User: The target is an EscE/YscE/SsaE family type III secretion system needle protein co-chaperone from Paraburkholderia.

Target sequence: MNSKLPHTSFQPPPEAMTELETELKGPHGEQRAQALLAQLKTLTERIDQELRRKSTPERFKELTTIKQALSASSTVIETFSRQPQ

Starting antibody Fv, with heavy (HC) and light (LC) chains each numbered sequentially: VH: QVQLVQSGAEVKKPGASVKVSCKASGYTFTNYNIHWVRQAPGQGLEWMGTIMAILGKPNYAQKFQGRVSMTRDTSTSTVYMELSSLRYEDTAVYYCAREINFLERPGSGSIAGALDYWGQGTLVTVSS VL: QSVLTQPASVSGSPGQSITISCTGTSSDVLGGNRLSWYQQHPGKAPKLMIYEVSKRPSGVSSRFSGSKSGNTASLTISGLQAEDEADYYCFSLGFSRPAVFGGGTKLTVL

Predicted complex (target, then binder):
């Protein structure tokens, strides 16, 4: 599903961060965080599969940039799920 | 190679403030949380707080709430810890440490919660 | 006092196995929480030995193993060597609660 990998800026909008932060700090935040992290893990595994194939330097940079964005997102999700509301 | 390099030792008087820096290299700075941990002479490790490098958002141990400030500068890949209203019991070695990232270690089934790389420590002595 | 209780000291002879315990006040402190172990030699920064209860980072000897049962996590060192003499700390970074270190255990190799 290479054509569906995100190419957008890594910085989420402030309103979306407020909603996610509130949800992850709420009563079901641990379950929600684990579900989100599982989805990010699946996307990361798809990117790793693509990185094991031949790619141009441009495609390699694109894939590694996306992978880094997913990695930063996982840190945010994990951290918010640890902070009580 | 991952490296966390801290600022040098400090001697402060009671009531002063101290600001310790921790410069990261060898990895994507914004992908990892940084923790601050201190150790008084002959004592155990004490968690002080954490900062998300990507958002600059800290979370402090209750004991230090109101006296500690953690900040970062993404352009220099550096985190800072400032402790104010120093007391004699704040004499300690202060460490920065990087939290492992869940997604950068394939096969991890649990949320990351370990400190994989540590700075060399900064001795802060509070003396009159 | 830490909510994670470790014995103040343990000792063993070269070649023996020893176990250092880390006991939480409830299973929640250790259960869904991320538990790790650190070795610290005098004058040096701590070193990560075990993460996620039982996983070893690259470069850590297979002589070190971790486990958990109920409210207690354990670090086991087999084939004890002189360089294993150090302080050992457990650490929990759990959901919806503050991060905490155990009080530490001094391992002496006789």
């Amino acid at each position: 599903m290479n054509s569906k990998l995100p190419h957008t800026s890594f910085q989420p909008p402030p309103e979306a961060m407020t909603e996610l932060e509130t949800e992850l700090k709420g009563p079901h935040g641990e379950q929600r965080a684990q579900a989100l992290l599982a989805q990010l893990k699946t996307l990361t595994e798809r990117i790793d599969q693509e990185l094991r194939r031949k790619s141009t330097p441009e495609r390699f940079k694109e894939l590694t940039t996306i992978k880094q964005a997913l990695s930063a997102s996982s840190t945010v999700i994990e951290t918010f799920s640890r902070q009580p509301q | 190679q991952v490296q966390l390099v801290q600022s040098g030792a400090e001697v402060k008087k009671p009531g002063a403030s101290v600001k310790v820096s921790c410069k990261a290299s060898g990895y994507t700075f914004t992908n990892y949380n940084i923790h601050w941990v201190r150790q008084a002479p002959g004592q155990g490790l004490e968690w002080m707080g954490t900062i998300m490098a990507i958002l600059g958002k800290p979370n402090y141990a209750q004991k230090f709430q109101g006296r500690v400030s953690m900040t970062r500068d993404t352009s220099t890949s550096t985190v800072y810890m400032e402790l104010s209203s120093l007391r004699y019991e704040d004499t300690a070695v202060y460490y920065c440490a990087r939290e492992i990232n869940f997604l950068e270690r394939p096969g991890s089934g649990s949320i990351a919660g370990a400190l994989d790389y540590w700075g060399q420590g900064t001795l802060v002595t509070v003396s009159s | 006092q830490s909510v994670l209780t470790q014995p103040a000291s343990v000792s063993g002879s070269p070649g023996q196995s020893i176990t250092i315990s880390c006991t939480g006040t409830s299973s929640d402190v250790l259960g869904g929480n991320r538990l790790s172990w650190y070795q610290q030699h005098p004058g040096k920064a701590p070193k990560l030995m075990i993460y996620e209860v039982s996983k070893r980072p690259s470069g850590v000897s297979s002589r070190f193993s971790g486990s958990k049962s109920g409210n207690t996590a354990s670090l086991t060192i087999s084939g004890l060597q002189a360089e294993d003499e150090a302080d050992y700390y457990c650490f929990s970074l759990g959901f919806s609660r503050p991060a905490v270190f155990g009080g530490g255990t001094k391992l002496t190799v006789l």

Expert: All structures and binding effects here are computed estimates, with none tested by experiment.

User: What happens with HC isoleucine 54 to valine and HC asparagine 101 to arginine?

Expert: The calculation disfavors this candidate. In the starting design, HC Ile54 grazes target Ala72 and Val76, while HC Asn101, in CDR-H3, hydrogen-bonds to target Ser71, Ser74 and Thr75. Arginine may be too long for that polar patch, but the candidate cannot be placed reliably, so its contacts are unknown.

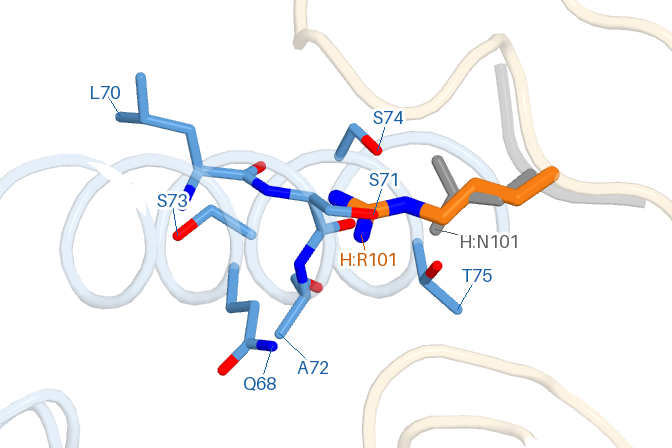
HC asparagine 101 to arginine, overlaid on the earlier pose near target Ser71, Ser74 and Thr75, with the old side chain gray, the new orange and the target blue. Dashes in these pictures mark polar contacts in a single prediction; the text counts only contacts that most of the models share.

User: And HC asparagine 101 to leucine with LC glycine 94 to tyrosine?

Expert: Binding is predicted to weaken, again with an uncertain pose. Leucine resembles asparagine in size, but its side chain cannot hydrogen-bond to the target's hydroxyls. Tyrosine also adds bulk where LC Gly94 only skims target Arg82. Either could be responsible.

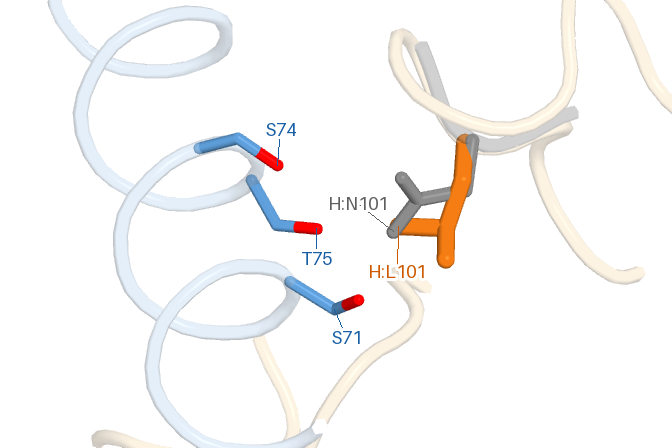
HC asparagine 101 to leucine, with target Ser71, Ser74 and Thr75.

User: What about HC serine 108 to glutamate and LC glycine 94 to aspartate?

Expert: The modelled interface is about as good as before. The backbone hydrogen bond from HC 108 to target Lys41 disappears, and LC Asp94 sits near the like-charged target Glu30. These changes look unfavorable, so the contacts do not explain the tie. The starting sequence remains the working design.

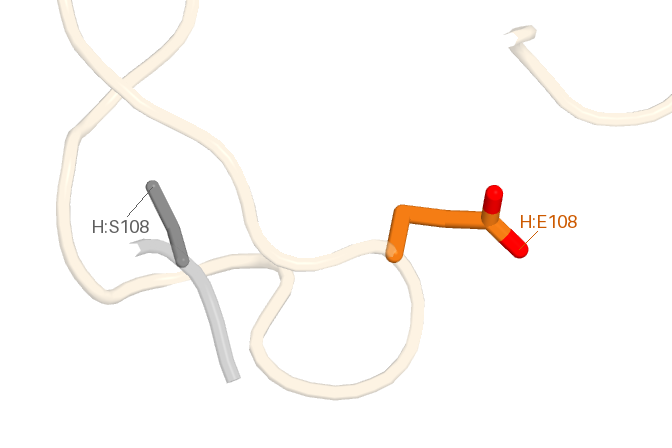
HC serine 108 to glutamate, with the old binder overlaid on the new pose and no target residue close enough to draw.

User: How do HC asparagine 101 to aspartate and HC phenylalanine 102 to threonine fare?

Expert: They are strongly disfavored by the calculation, and no dependable pose emerges. HC Phe102 lies against target Leu37 and Lys41, a surface that small threonine would probably cover poorly. Aspartate keeps the shape of HC Asn101 but trades its hydrogen-bond donor for a charge.

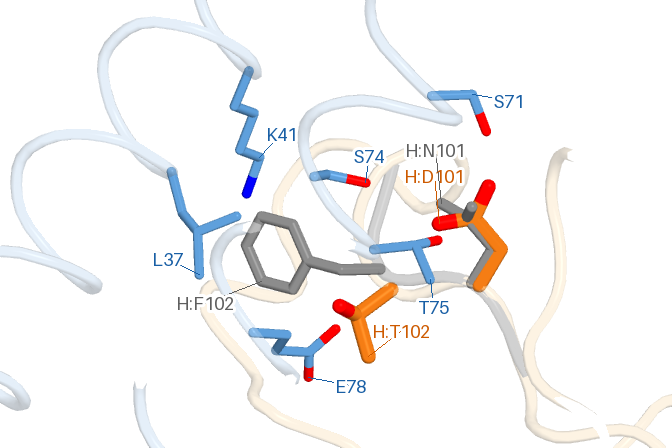
HC asparagine 101 to aspartate and phenylalanine 102 to threonine, overlaid on the earlier pose near target Leu37, Lys41, Ser71 and Thr75.

User: What of HC asparagine 31 to histidine with HC glutamate 99 to tryptophan?

Expert: The pair is expected to hurt. HC Asn31, in CDR-H1, rests on target Ala72, and HC Glu99 forms a salt bridge with target Arg82. Tryptophan cannot supply that charge pairing, a plausible cost, though the pose is too uncertain to tell.

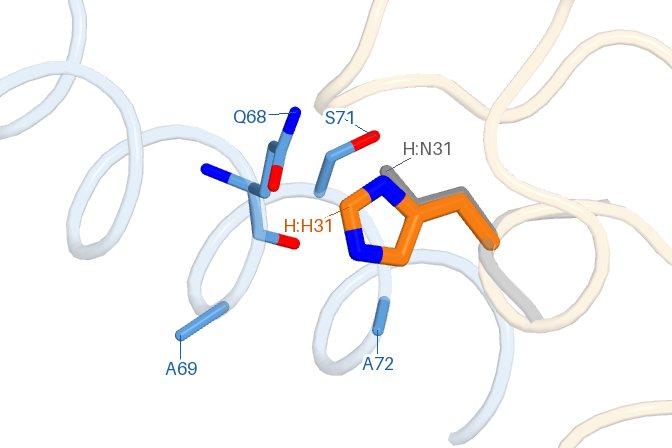
HC asparagine 31 to histidine, overlaid on the earlier pose near target Gln68, Ser71 and Ala72.

User: And HC isoleucine 111 to phenylalanine with LC serine 96 to arginine?

Expert: This candidate is predicted to bind much more tightly and becomes the working design. HC Phe111 keeps isoleucine's contacts with target Gln34, Leu37 and Glu78, and its broader ring reaches Glu30 and Ala33. In CDR-L3, LC Ser96 hardly meets the target, whereas long, donor-rich arginine hydrogen-bonds to the backbone of target Leu24, Lys25, Gly26 and Ser81. Salt bridges also appear from HC Arg105 to target Glu78 and from LC Arg34 to target Glu30. Both substitutions plausibly contribute.

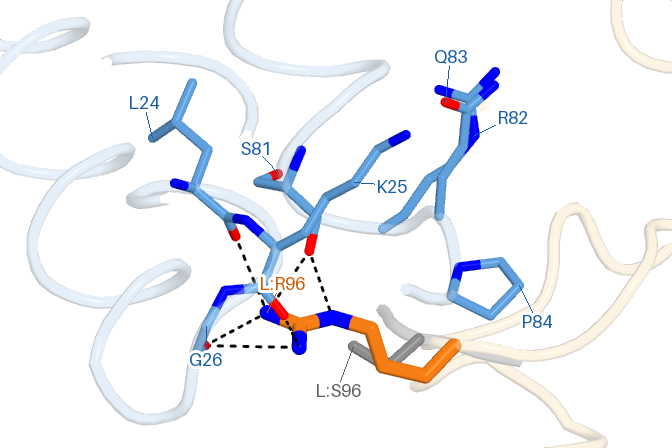
LC serine 96 to arginine, with target Leu24, Lys25, Gly26, Ser81 and Pro84.

User: What do HC asparagine 31 to threonine and HC isoleucine 100 to methionine do?

Expert: The modelled interface improves, and both are carried into the working design. HC Asn31 now lies against target Ser71; compact, branched threonine also meets Gln68 and Ala72, keeping the backbone hydrogen bond to target Thr75. HC 100 has no lasting target contact either way, though methionine could influence the loop indirectly.

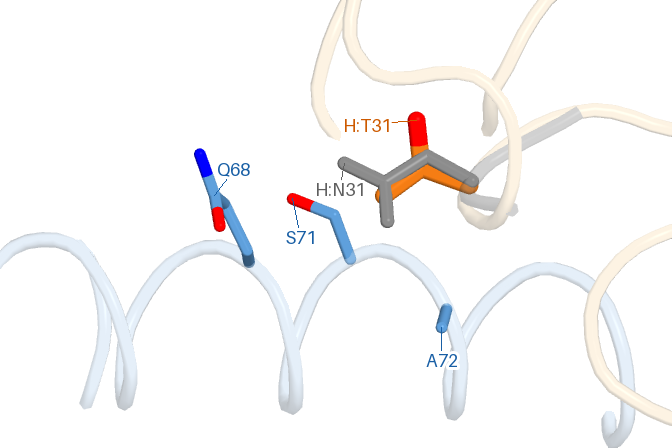
HC asparagine 31 to threonine, with target Gln68, Ser71 and Ala72.

User: How about HC isoleucine 54 to leucine and LC arginine 97 to lysine?

Expert: Predicted binding is essentially unchanged, and neither is kept. Leucine, in CDR-H2, rests on target Ala72 as isoleucine does, and lysine, like arginine, only brushes target Arg82 and Pro84. Both preserve their chemistry, which probably explains the tolerance.

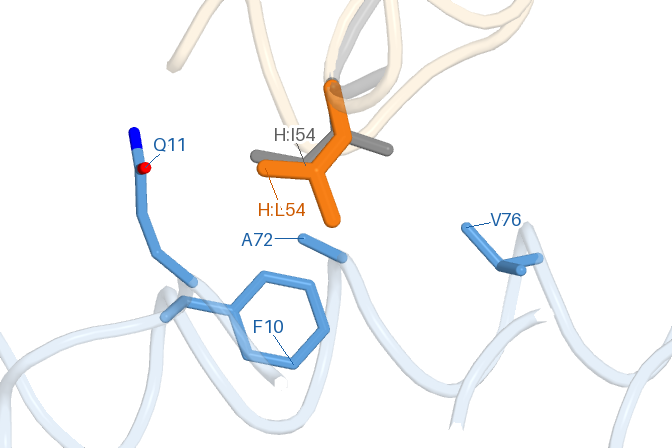
HC isoleucine 54 to leucine, with target Phe10, Ala72 and Val76.

User: What about HC threonine 31 to leucine with HC asparagine 101 to aspartate?

Expert: The modelled interface deteriorates sharply. HC Leu31 retains threonine's contacts, but nearby HC Thr28 loses hold of target Gln68. HC Asp101 hydrogen-bonds to target Ser71 and Thr75, yet lacks asparagine's bonds to Ser74 and the Ser71 backbone. The site may need an amide, which both donates and accepts, although leucine could share the blame.

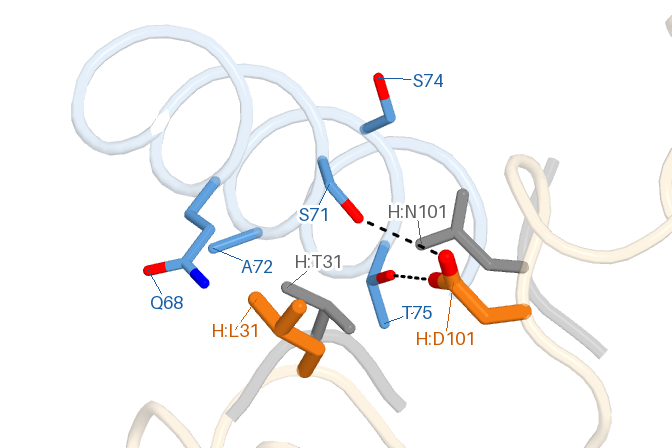
HC threonine 31 to leucine and asparagine 101 to aspartate, with target Gln68, Ser71, Ser74 and Thr75.

User: And HC leucine 103 to glycine plus HC phenylalanine 111 to asparagine?

Expert: Weaker binding is predicted. HC Leu103 nestles among target Leu40, Lys41, Leu70 and Ser74, while glycine merely grazes Ser71. HC Asn111 keeps none of the ring's contacts along the target helix from Glu30 to Leu37. Losing this much nonpolar contact is the likely cause.

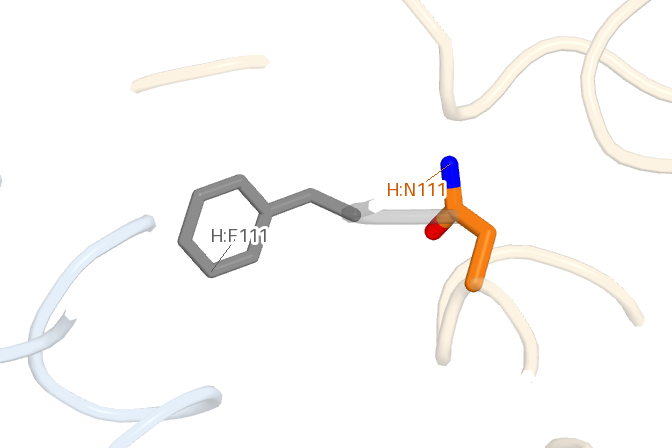
HC phenylalanine 111 to asparagine, with the old binder overlaid on the new pose and no target residue within drawing range.

User: How does the model treat HC asparagine 33 to isoleucine and HC glycine 109 to aspartate?

Expert: It disfavors them. HC Ile33 touches target Thr75 and Thr79 but gives up asparagine's hydrogen bond to Thr79. HC 109 has no stable contact before or after, yet the HC Ala112 backbone loses its bond to target Glu78, so replacing flexible glycine may disturb CDR-H3.

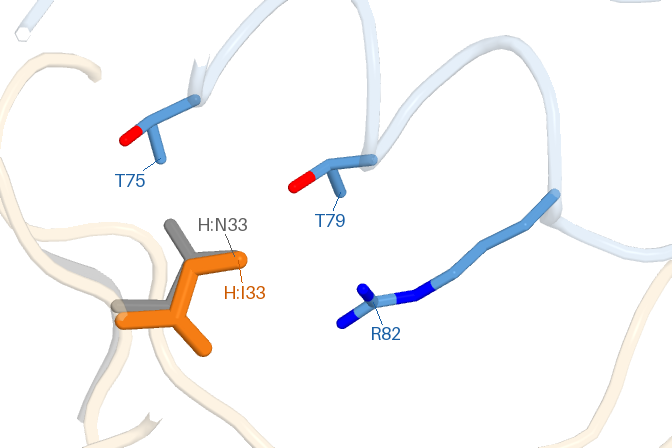
HC asparagine 33 to isoleucine, with target Thr75, Thr79 and Arg82.

User: What happens with HC glutamate 99 to methionine and HC glycine 113 to alanine?

Expert: These are expected to hurt. Methionine removes the like-charge pairing with target Glu78 but also the salt bridge to Arg82, and HC Ala113 loses glycine's faint touch on target Glu78. Hydrogen bonds to target Thr75 vanish too. As with tryptophan, the salt bridge may matter more than the repulsion.

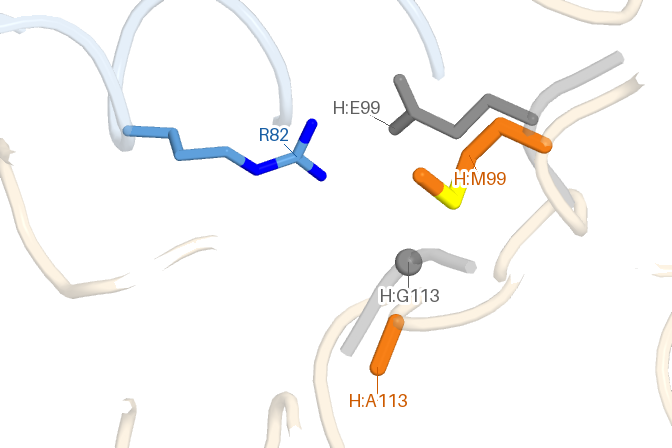
HC glutamate 99 to methionine and glycine 113 to alanine, with target Arg82.

User: And HC isoleucine 54 to leucine with LC phenylalanine 95 to tryptophan?

Expert: The modelled interface deteriorates. Tryptophan keeps phenylalanine's contact with target Glu30 and adds Ser81 and Arg82, but LC Arg34 loses its salt bridge to Glu30. HC Leu54 now only skims target Ala72. Since that leucine was tolerated earlier, the larger ring is the likelier cause.

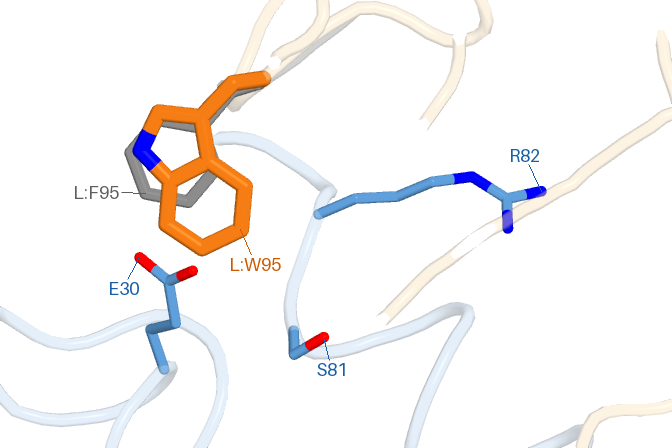
LC phenylalanine 95 to tryptophan, with target Glu30, Ser81 and Arg82.

User: What about HC phenylalanine 102 to methionine and LC leucine 93 to tyrosine?

Expert: This candidate is predicted to bind far more weakly. HC Met102 keeps the ring's contact with target Leu37 but loses Ser74. LC Tyr93 meets target Arg82 as leucine does, while the salt bridge from HC Arg105 to target Glu78 breaks. Both shapes may fit less well, but the contacts only partly explain so large a drop.

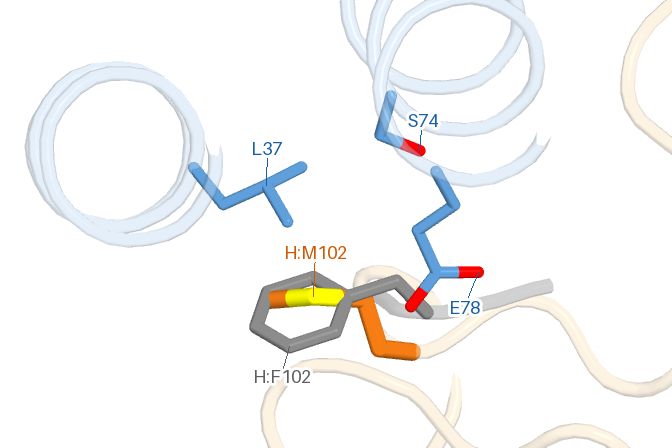
HC phenylalanine 102 to methionine, with target Leu37, Ser74 and Glu78.

User: How do HC threonine 28 to isoleucine and HC threonine 31 to leucine fare?

Expert: The calculation disfavors them heavily. HC Ile28 still touches target Gln68 but lacks the hydroxyl that hydrogen-bonds to it. HC Leu31 again keeps threonine's contacts. Both candidates with this leucine fall steeply and lose the Gln68 bond, suggesting that small polar residues suit this stretch, though neither isolates the cause.

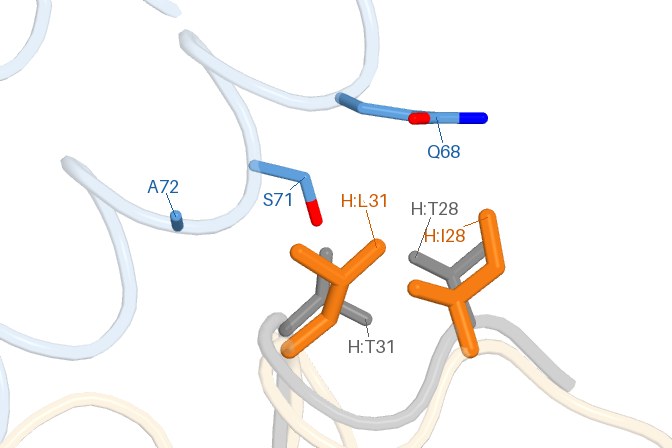
HC threonine 28 to isoleucine and threonine 31 to leucine, with target Gln68, Ser71 and Ala72.

User: Which design is best overall, and what does this target want?

Expert: The best carries HC Thr31, Met100 and Phe111 with LC Arg96. It has a confidently modelled interface and is predicted to bind much more tightly than the start.

Its sequence is: VH: QVQLVQSGAEVKKPGASVKVSCKASGYTFTTYNIHWVRQAPGQGLEWMGTIMAILGKPNYAQKFQGRVSMTRDTSTSTVYMELSSLRYEDTAVYYCAREMNFLERPGSGSFAGALDYWGQGTLVTVSS VL: QSVLTQPASVSGSPGQSITISCTGTSSDVLGGNRLSWYQQHPGKAPKLMIYEVSKRPSGVSSRFSGSKSGNTASLTISGLQAEDEADYYCFSLGFRRPAVFGGGTKLTVL

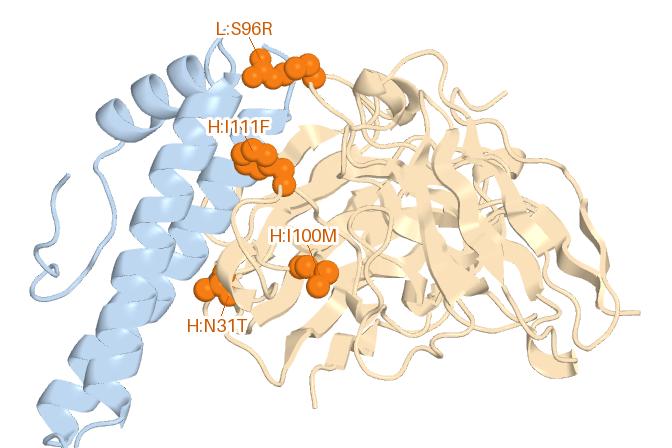
The final complex, with the target pale blue, the binder pale orange and side chains that differ from the start as orange spheres.

The predictions favor small polar side chains along the target helix from Gln68 to Thr79: threonine at HC 28 and 31, and asparagine at HC 33 and 101. They favor substantial hydrophobic residues around target Leu37 and Leu40, namely HC Phe102, Leu103 and Phe111. HC Met52 and Leu55 cover target Val76 and Phe80, though neither is varied.

The favored design also has LC Arg96 reaching the target backbone at Leu24 to Gly26, and it pairs HC Glu99, HC Arg105 and LC Arg34 with target Arg82, Glu78 and Glu30, respectively.

Because substitutions come in pairs, individual effects remain inferences. The predictions nevertheless argue against replacing HC Asn101, removing the charge at HC 99, shrinking the hydrophobic CDR-H3 residues, making the polar CDR-H1 contacts nonpolar, or enlarging LC 93 and 95.